Biochemist: This site on dihydrofolate reductase mixes acidic side chains with two phenylalanines. How does a nanobody cover such a surface when carboxylates are so costly to take out of water?

The target: MKMATIVAMDEDGYIGKGNNLPWKLASDMARFKRLTEGDGFNSVIMGRKTWDSLPNSSRPLPERVNIVMSRDTNWQAEGAETALYVGRAIELAFAEGSEECWVIGGAQVYEMFLDRVDEIHVTTVHTTGSGEVGFPGWDRSGWSEEIIERLEADSDNEHGSTYSVWTKS

The starting nanobody: EVQLVESGGGLVQPGGSLRLSCAASGFTLDDSVTSWVRQAPGKGLEWIGRITADGKPSYNPSLKSLVTISRDNSKNTLYLQMNSLRAEDTATYYCARGWGKRSLRFAIWGQGTTVTVSS

In silico complex, binder last:
Amino acid sequence: MKMATIVAMDEDGYIGKGNNLPWKLASDMARFKRLTEGDGFNSVIMGRKTWDSLPNSSRPLPERVNIVMSRDTNWQAEGAETALYVGRAIELAFAEGSEECWVIGGAQVYEMFLDRVDEIHVTTVHTTGSGEVGFPGWDRSGWSEEIIERLEADSDNEHGSTYSVWTKS
Amino acid sequence: EVQLVESGGGLVQPGGSLRLSCAASGFTLDDSVTSWVRQAPGKGLEWIGRITADGKPSYNPSLKSLVTISRDNSKNTLYLQMNSLRAEDTATYYCARGWGKRSLRFAIWGQGTTVTVSS
Repeated sequence: MKMATIVAMDEDGYIGKGNNLPWKLASDMARFKRLTEGDGFNSVIMGRKTWDSLPNSSRPLPERVNIVMSRDTNWQAEGAETALYVGRAIELAFAEGSEECWVIGGAQVYEMFLDRVDEIHVTTVHTTGSGEVGFPGWDRSGWSEEIIERLEADSDNEHGSTYSVWTKS
Repeated sequence: EVQLVESGGGLVQPGGSLRLSCAASGFTLDDSVTSWVRQAPGKGLEWIGRITADGKPSYNPSLKSLVTISRDNSKNTLYLQMNSLRAEDTATYYCARGWGKRSLRFAIWGQGTTVTVSS
């Protein structure tokens, strides 16, 4: 089972402002959907705040096993599995027969899984100072970047962006 | 009405082989993803494998050498061949149709068939 992180951040490393994304990037959202769905046998891992931020029509995220990190043993949500620890979340994804397991945020969940992922998929949004919440401290010196795509701003994308895949070197 | 009925369970000696069947009705196996799962006594669910609508099987890596999933579209029946069985393979075996929500908790399940591996 491949473990991967997917994240969009600005050039300062900001990923969010309050409970919202600081930008509207339709191309990044389309890529998020395509990658996290894969062939239809993937899981996603998220924090409770990220789960609560999903629109009702996309909660749970369709075509993916949804796993929510929560320390509240009484927490339940329709269509989600819950996990108290990193190991439990990985076990749940594996028990569901997942081909890939995608860590989709927020910041605390990104940090919890940083040493467990094989790949980090980064959309670098070509702007600065966009938020209050940063991606956790990530020592990139042991990682190699492959730039996959560069996009310009347009009517559906507020900013230009660079999509990269980082793998351990 | 969608139904899945497992059969072929029973008592088998260690090292033995067994073929389980899952008869599907109310849908066709070539239109759906179907899975085999098991639950050992006092344990959680363990995914064994799946077969896609177009007939591609995928397996739990820890069981891959011991199991084969196949189907017969003319009989609308899914099969699980198990070889070199061990006491730890004692479980109730289910087939499931994972449609809509991807969690096995929300899949349509058969009643299960019990396999006991004992000398």

Structural biologist: Every structure and outcome here is a computed prediction, not a measurement. Numbering is sequential along each chain. The starting nanobody has no reliable pose, and each candidate is compared with the best so far, the parent sequence.

Biochemist: What about arginine 50 to tyrosine, serine 103 to lysine and phenylalanine 106 to histidine?

Structural biologist: Arg50 is in CDR2 and the others in CDR3, with no assignable contacts. The candidate is a poorer predicted binder. It also lacks a dependable pose, so contacts cannot say why.

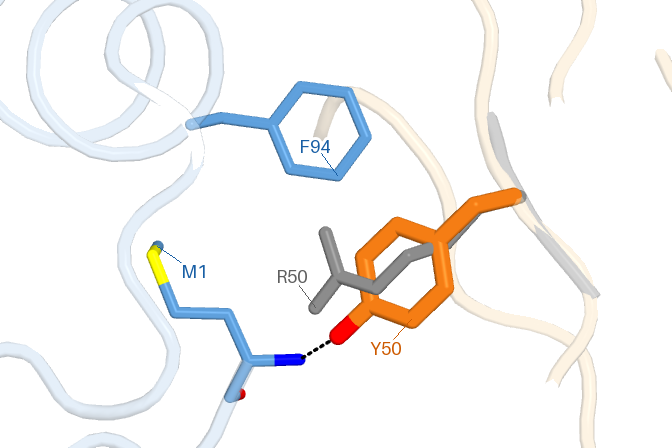
Arginine 50 to tyrosine, with the old side chain gray, the new one orange, and target Met1 and Phe94 blue. These views use one predicted model apiece and draw its polar contacts as dashes; some don't hold up in repeat predictions, and the text doesn't count them.

Biochemist: And glycine 98 to arginine?

Structural biologist: This CDR3 glycine has no defined partner. The substitution is predicted to be helpful and enters the parent sequence. A pose emerges, with Arg98 grazing target Val65 and Glu96. Positive charge may suit this acidic neighbourhood.

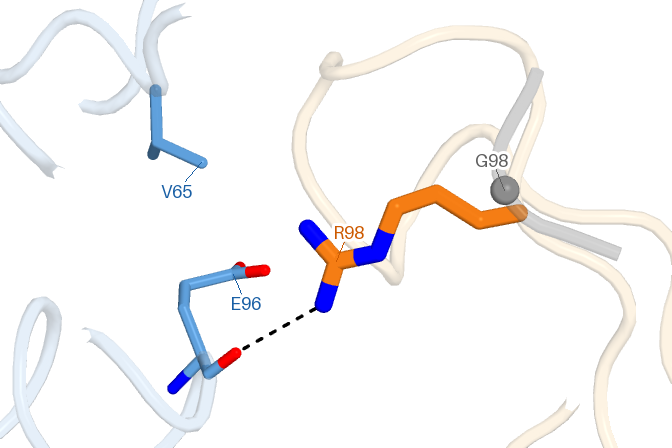
Glycine 98 to arginine, with target Val65 and Glu96.

Biochemist: Arginine 102 to tryptophan, with arginine 105 to lysine?

Structural biologist: In CDR3, Arg102 brushes target Val65, while Arg105 hydrogen-bonds to the target's Ala80 backbone and pairs with its Glu81. This is a poorer predicted binder, with no clear pose. Either tryptophan's bulk or lysine's different hydrogen bonding could be responsible.

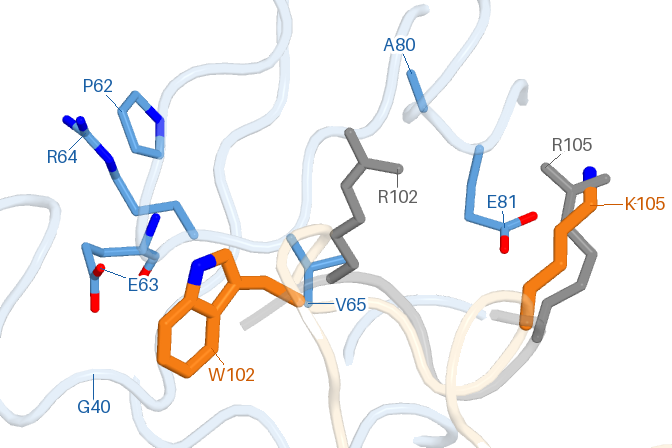
Arginine 102 to tryptophan and arginine 105 to lysine, with target Val65, Ala80 and Glu81.

Biochemist: What does leucine 104 to arginine do?

Structural biologist: Leu104, in CDR3, rests against target Glu96 and bonds to it through its own backbone. The change is predicted to be very harmful, and the pose becomes uncertain. Apparently a nearby carboxylate is not enough to make arginine fit.

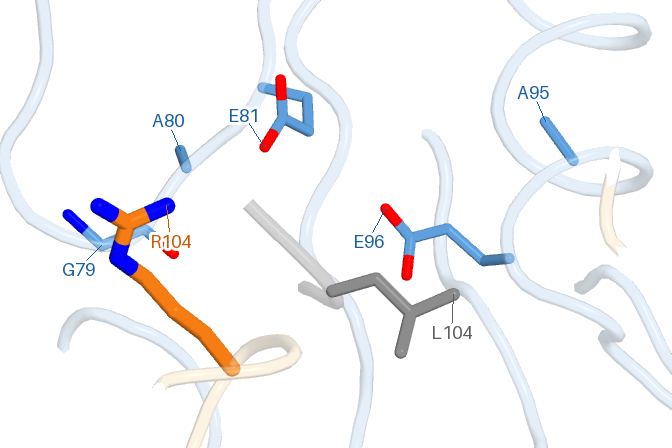
Leucine 104 to arginine, with target Glu81 and Glu96.

Biochemist: Threonine 52 to arginine, proline 57 to leucine and arginine 102 to lysine?

Structural biologist: In CDR2, Thr52 lies against target Phe41 and Pro57 has no lasting contact; Arg102 skims target Val65. The result is a better predicted binder, and all three are kept. Arg52 still meets Phe41 and adds a salt bridge to target Glu99, while Leu57 and Lys102 hold nothing consistently. That bridge may outweigh the contacts lost between Lys101 and target Gly40 and between Ser103 and target Glu96, but no substitution is isolated.

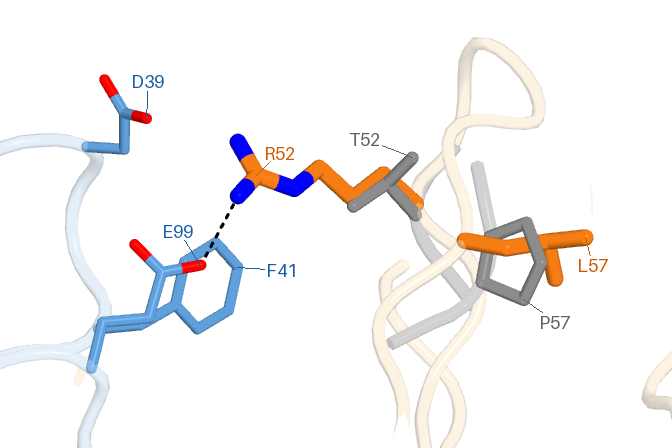
Threonine 52 to arginine and proline 57 to leucine, with target Asp39, Phe41 and Glu99.

Biochemist: How about serine 58 to threonine, arginine 98 to glycine and arginine 105 to serine?

Structural biologist: Ser58, in CDR2, just reaches target Glu99. Arg98 now bonds to the target's Gly40 backbone and leans on its Phe41; Arg105 holds target Ala80 and Glu81. Together the changes are predicted to be very harmful. No trustworthy pose remains, plausibly because both arginines' contacts go at once.

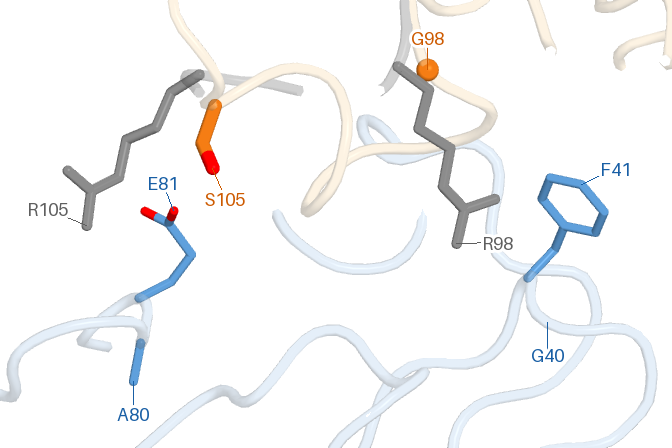
Arginine 105 to serine and arginine 98 to glycine, with target Gly40, Phe41, Ala80 and Glu81.

Biochemist: And arginine 98 to phenylalanine alone?

Structural biologist: That replaces the partner of target Gly40 and Phe41, giving a much poorer predicted binder without a settled pose. A ring could pack, but offers neither charge nor a hydrogen-bond donor, so packing alone seems insufficient.

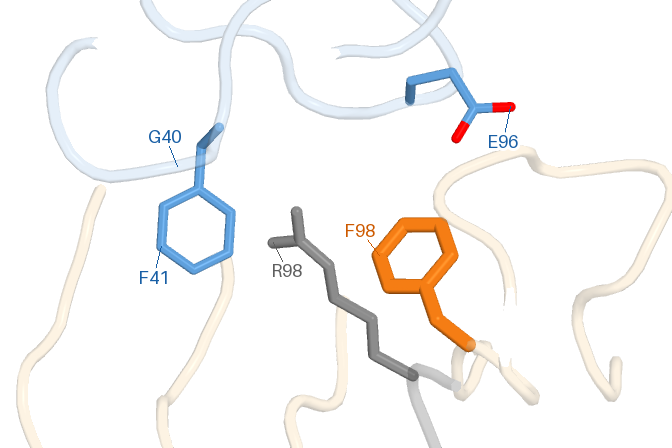
Arginine 98 to phenylalanine, with target Gly40, Phe41 and Glu96.

Biochemist: Arginine 50 to tyrosine, arginine 98 to leucine and leucine 104 to histidine?

Structural biologist: Arg50 touches the target's Phe41, bonds to its Gly97 backbone and pairs with its Glu99. Arg98 holds target Gly40 and Phe41, and Leu104 meets target Glu96. This set is predicted to be severely harmful. Placement becomes unreliable, perhaps from losing two positive charges, though the blame cannot be divided.

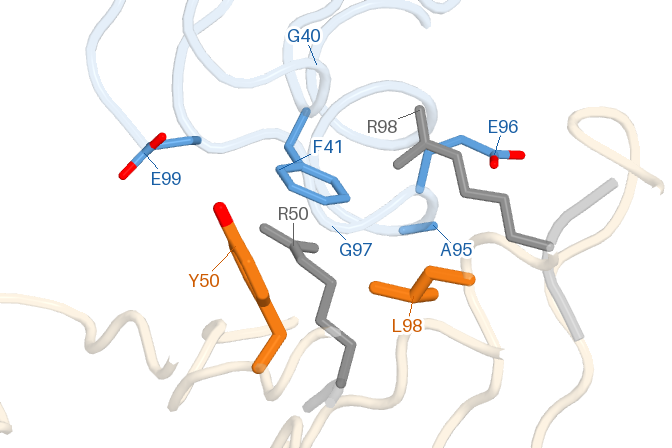
Arginine 50 to tyrosine and arginine 98 to leucine, with target Gly40, Phe41, Gly97 and Glu99.

Biochemist: What of serine 103 to valine with leucine 104 to arginine?

Structural biologist: Ser103 hydrogen-bonds to target Glu81, and Leu104 sits on target Glu96. The candidate is a far poorer predicted binder, lacking a clear pose. Valine has no hydroxyl, but Arg104 might suffice to explain this, given its earlier effect alone.

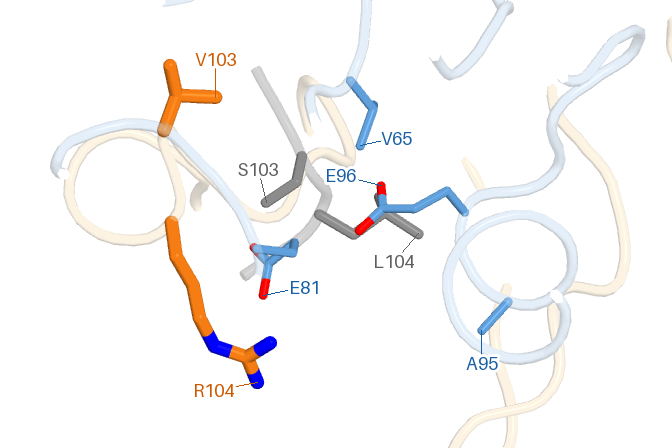
Serine 103 to valine and leucine 104 to arginine, with target Glu81 and Glu96.

Biochemist: Serine 58 to asparagine, serine 103 to threonine and leucine 104 to arginine?

Structural biologist: The originals contact target Glu99, Glu81 and Glu96, respectively. Replacing them is predicted to be very harmful. In a shifted pose, Asn58 still grazes Glu99, Thr103 brushes target Pro60 and Gly79, and Arg104 lies on target Val65. Lys101 loses target Glu63, and Arg105 its bond to target Ala80. Arg104 is again the suspect.

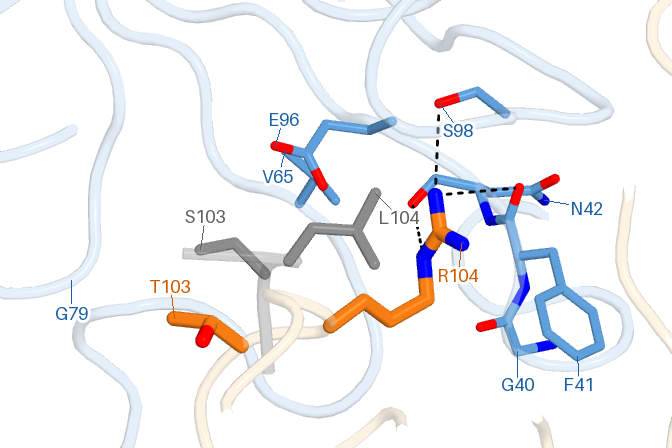
Leucine 104 to arginine and serine 103 to threonine, with target Val65, Gly79 and Glu96.

Biochemist: Arginine 50 to asparagine, leucine 104 to isoleucine and arginine 105 to glycine?

Structural biologist: Between them, these hold target Phe41, Gly97, Glu99, Glu96, Ala80 and Glu81. A much poorer predicted binder results, with no dependable placement. Asparagine is neutral and probably too short to replace Arg50, although the other substitutions may contribute.

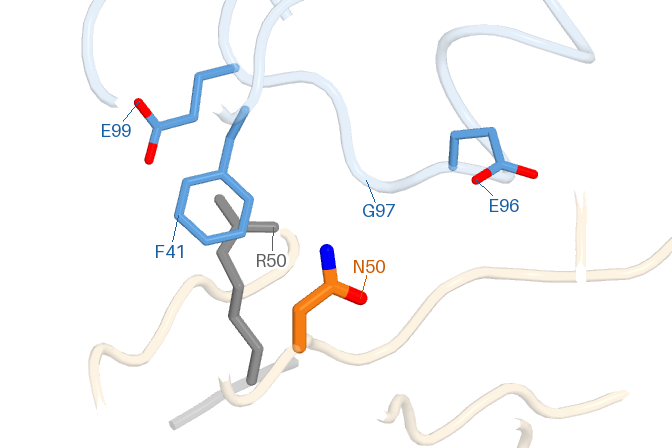
Arginine 50 to asparagine, with target Phe41, Gly97 and Glu99.

Biochemist: Tryptophan 99 to glycine, with arginine 105 to alanine?

Structural biologist: The nanobody's Trp99, in CDR3, has no regular partner, while Arg105 holds target Ala80 and Glu81. The pair is predicted to be very helpful and joins the parent sequence. The pose shifts, leaving Ala105 against Glu81. Framework Leu45 and Glu46 gain target Ala95 and Phe94, respectively, and Lys102 pairs with target Glu78; Lys101 and Ser103 release target Glu63 and Glu81. Less bulk may let the loop settle differently.

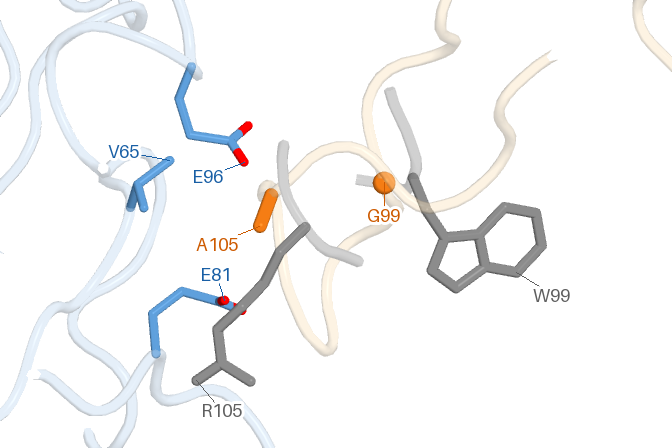
Arginine 105 to alanine and tryptophan 99 to glycine, with target Val65, Glu81 and Glu96.

Biochemist: What happens with alanine 105 to arginine alone?

Structural biologist: Ala105 simply rests on target Glu81. The reversal is a far poorer predicted binder, even though Arg105 forms salt bridges with target Glu81 and Glu96. Lys102 loses target Glu78. So alanine itself matters in this loop, perhaps because a long side chain disturbs its neighbours.

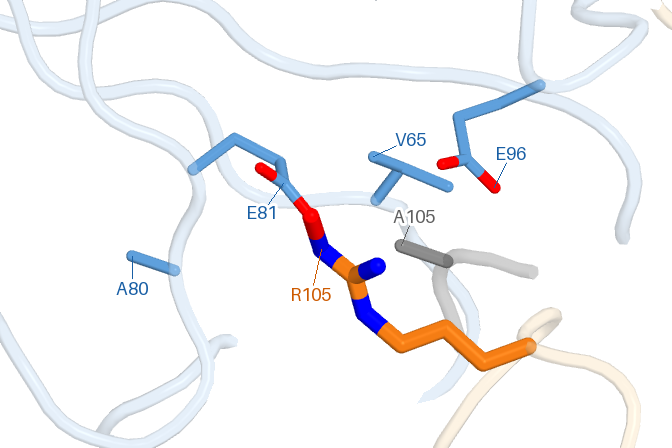
Alanine 105 to arginine, with target Ala80, Glu81 and Glu96.

Biochemist: Valine 33 to alanine and alanine 105 to glycine?

Structural biologist: Val33, in CDR1, touches target Phe41, and Ala105 target Glu81. Trimming both is predicted to be very harmful. Ala33 keeps Phe41, but Gly105 only skims target Val65 and Glu96, and the framework loses target Phe94 and Ala95. Alanine's methyl at 105 may steady the loop, though either substitution could matter.

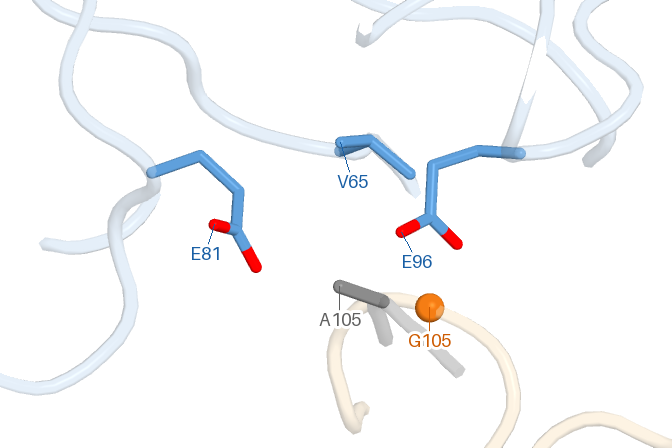
Alanine 105 to glycine, with target Val65, Glu81 and Glu96.

Biochemist: Arginine 50 to tryptophan, with phenylalanine 106 to serine?

Structural biologist: Arg50 engages target Phe41, Gly97 and Glu99; Phe106 lies against target Glu96 and bonds to it through its own backbone. This candidate is a much poorer predicted binder and cannot be placed reliably. Lost charge pairing and lost aromatic packing are both plausible causes.

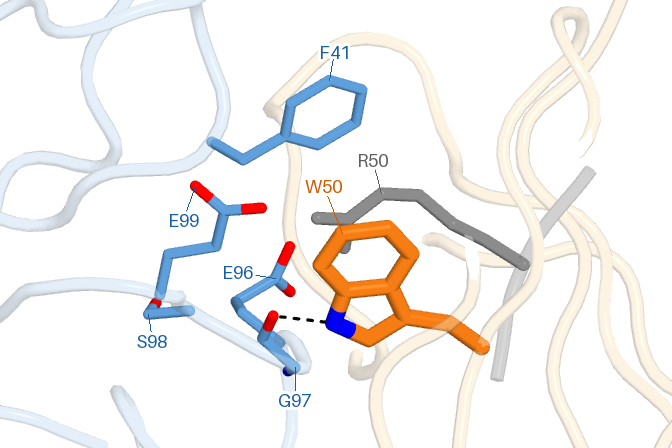
Arginine 50 to tryptophan, with target Phe41, Gly97 and Glu99.

Biochemist: Valine 33 to threonine and arginine 98 to glutamate?

Structural biologist: Both touch target Phe41, and Arg98 also bonds to target Gly40. The combination is predicted to be strongly harmful, leaving no convincing pose. The acidic surface probably repels glutamate, though threonine's share is unknown.

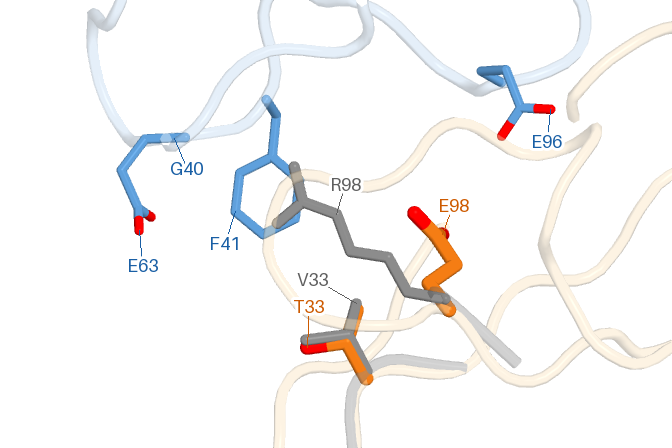
Arginine 98 to glutamate and valine 33 to threonine, with target Gly40, Phe41, Glu63 and Glu96.

Biochemist: Which sequence comes out best?

Structural biologist: The one carrying Arg52, Leu57, Arg98, Gly99, Lys102 and Ala105, a far better predicted binder than the start, with a confidently modelled interface: EVQLVESGGGLVQPGGSLRLSCAASGFTLDDSVTSWVRQAPGKGLEWIGRIRADGKLSYNPSLKSLVTISRDNSKNTLYLQMNSLRAEDTATYYCARRGGKKSLAFAIWGQGTTVTVSS

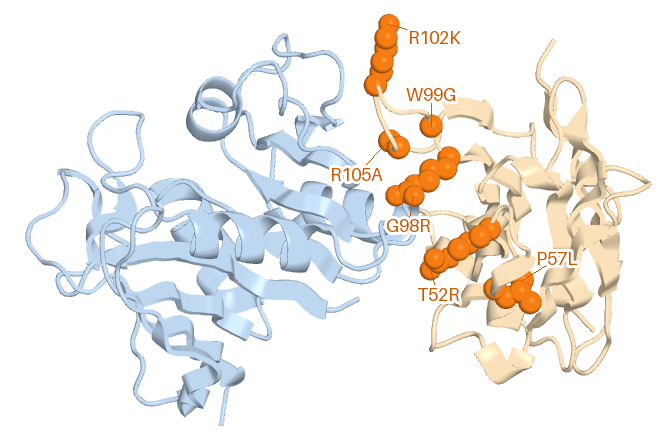
The final complex, target pale blue and nanobody pale orange, with side chains that differ from the start as orange spheres.

Biochemist: What does this target want from a binder?

Structural biologist: The predictions favor surrounding target Phe41 with Val33 and arginines at 50, 52 and 98. Arginine seems apt because it combines packing with polar bonds: Arg50 reaches target Gly97 and Glu99, and Arg98 target Gly40. Framework Leu45, Glu46 and Trp47 cover target Phe94, Ala95 and Gly97.

In CDR3, they favor lysine at 102 for target Glu78, leucine at 104, now against target Glu63 and Arg64, a small alanine at 105 on target Glu81, and Phe106 on target Glu96. They argue against replacing Arg98, probably also Arg50, and against arginine at 104 or, in the final loop, at 105. Even on an acidic surface, extra salt bridges need not improve predicted binding.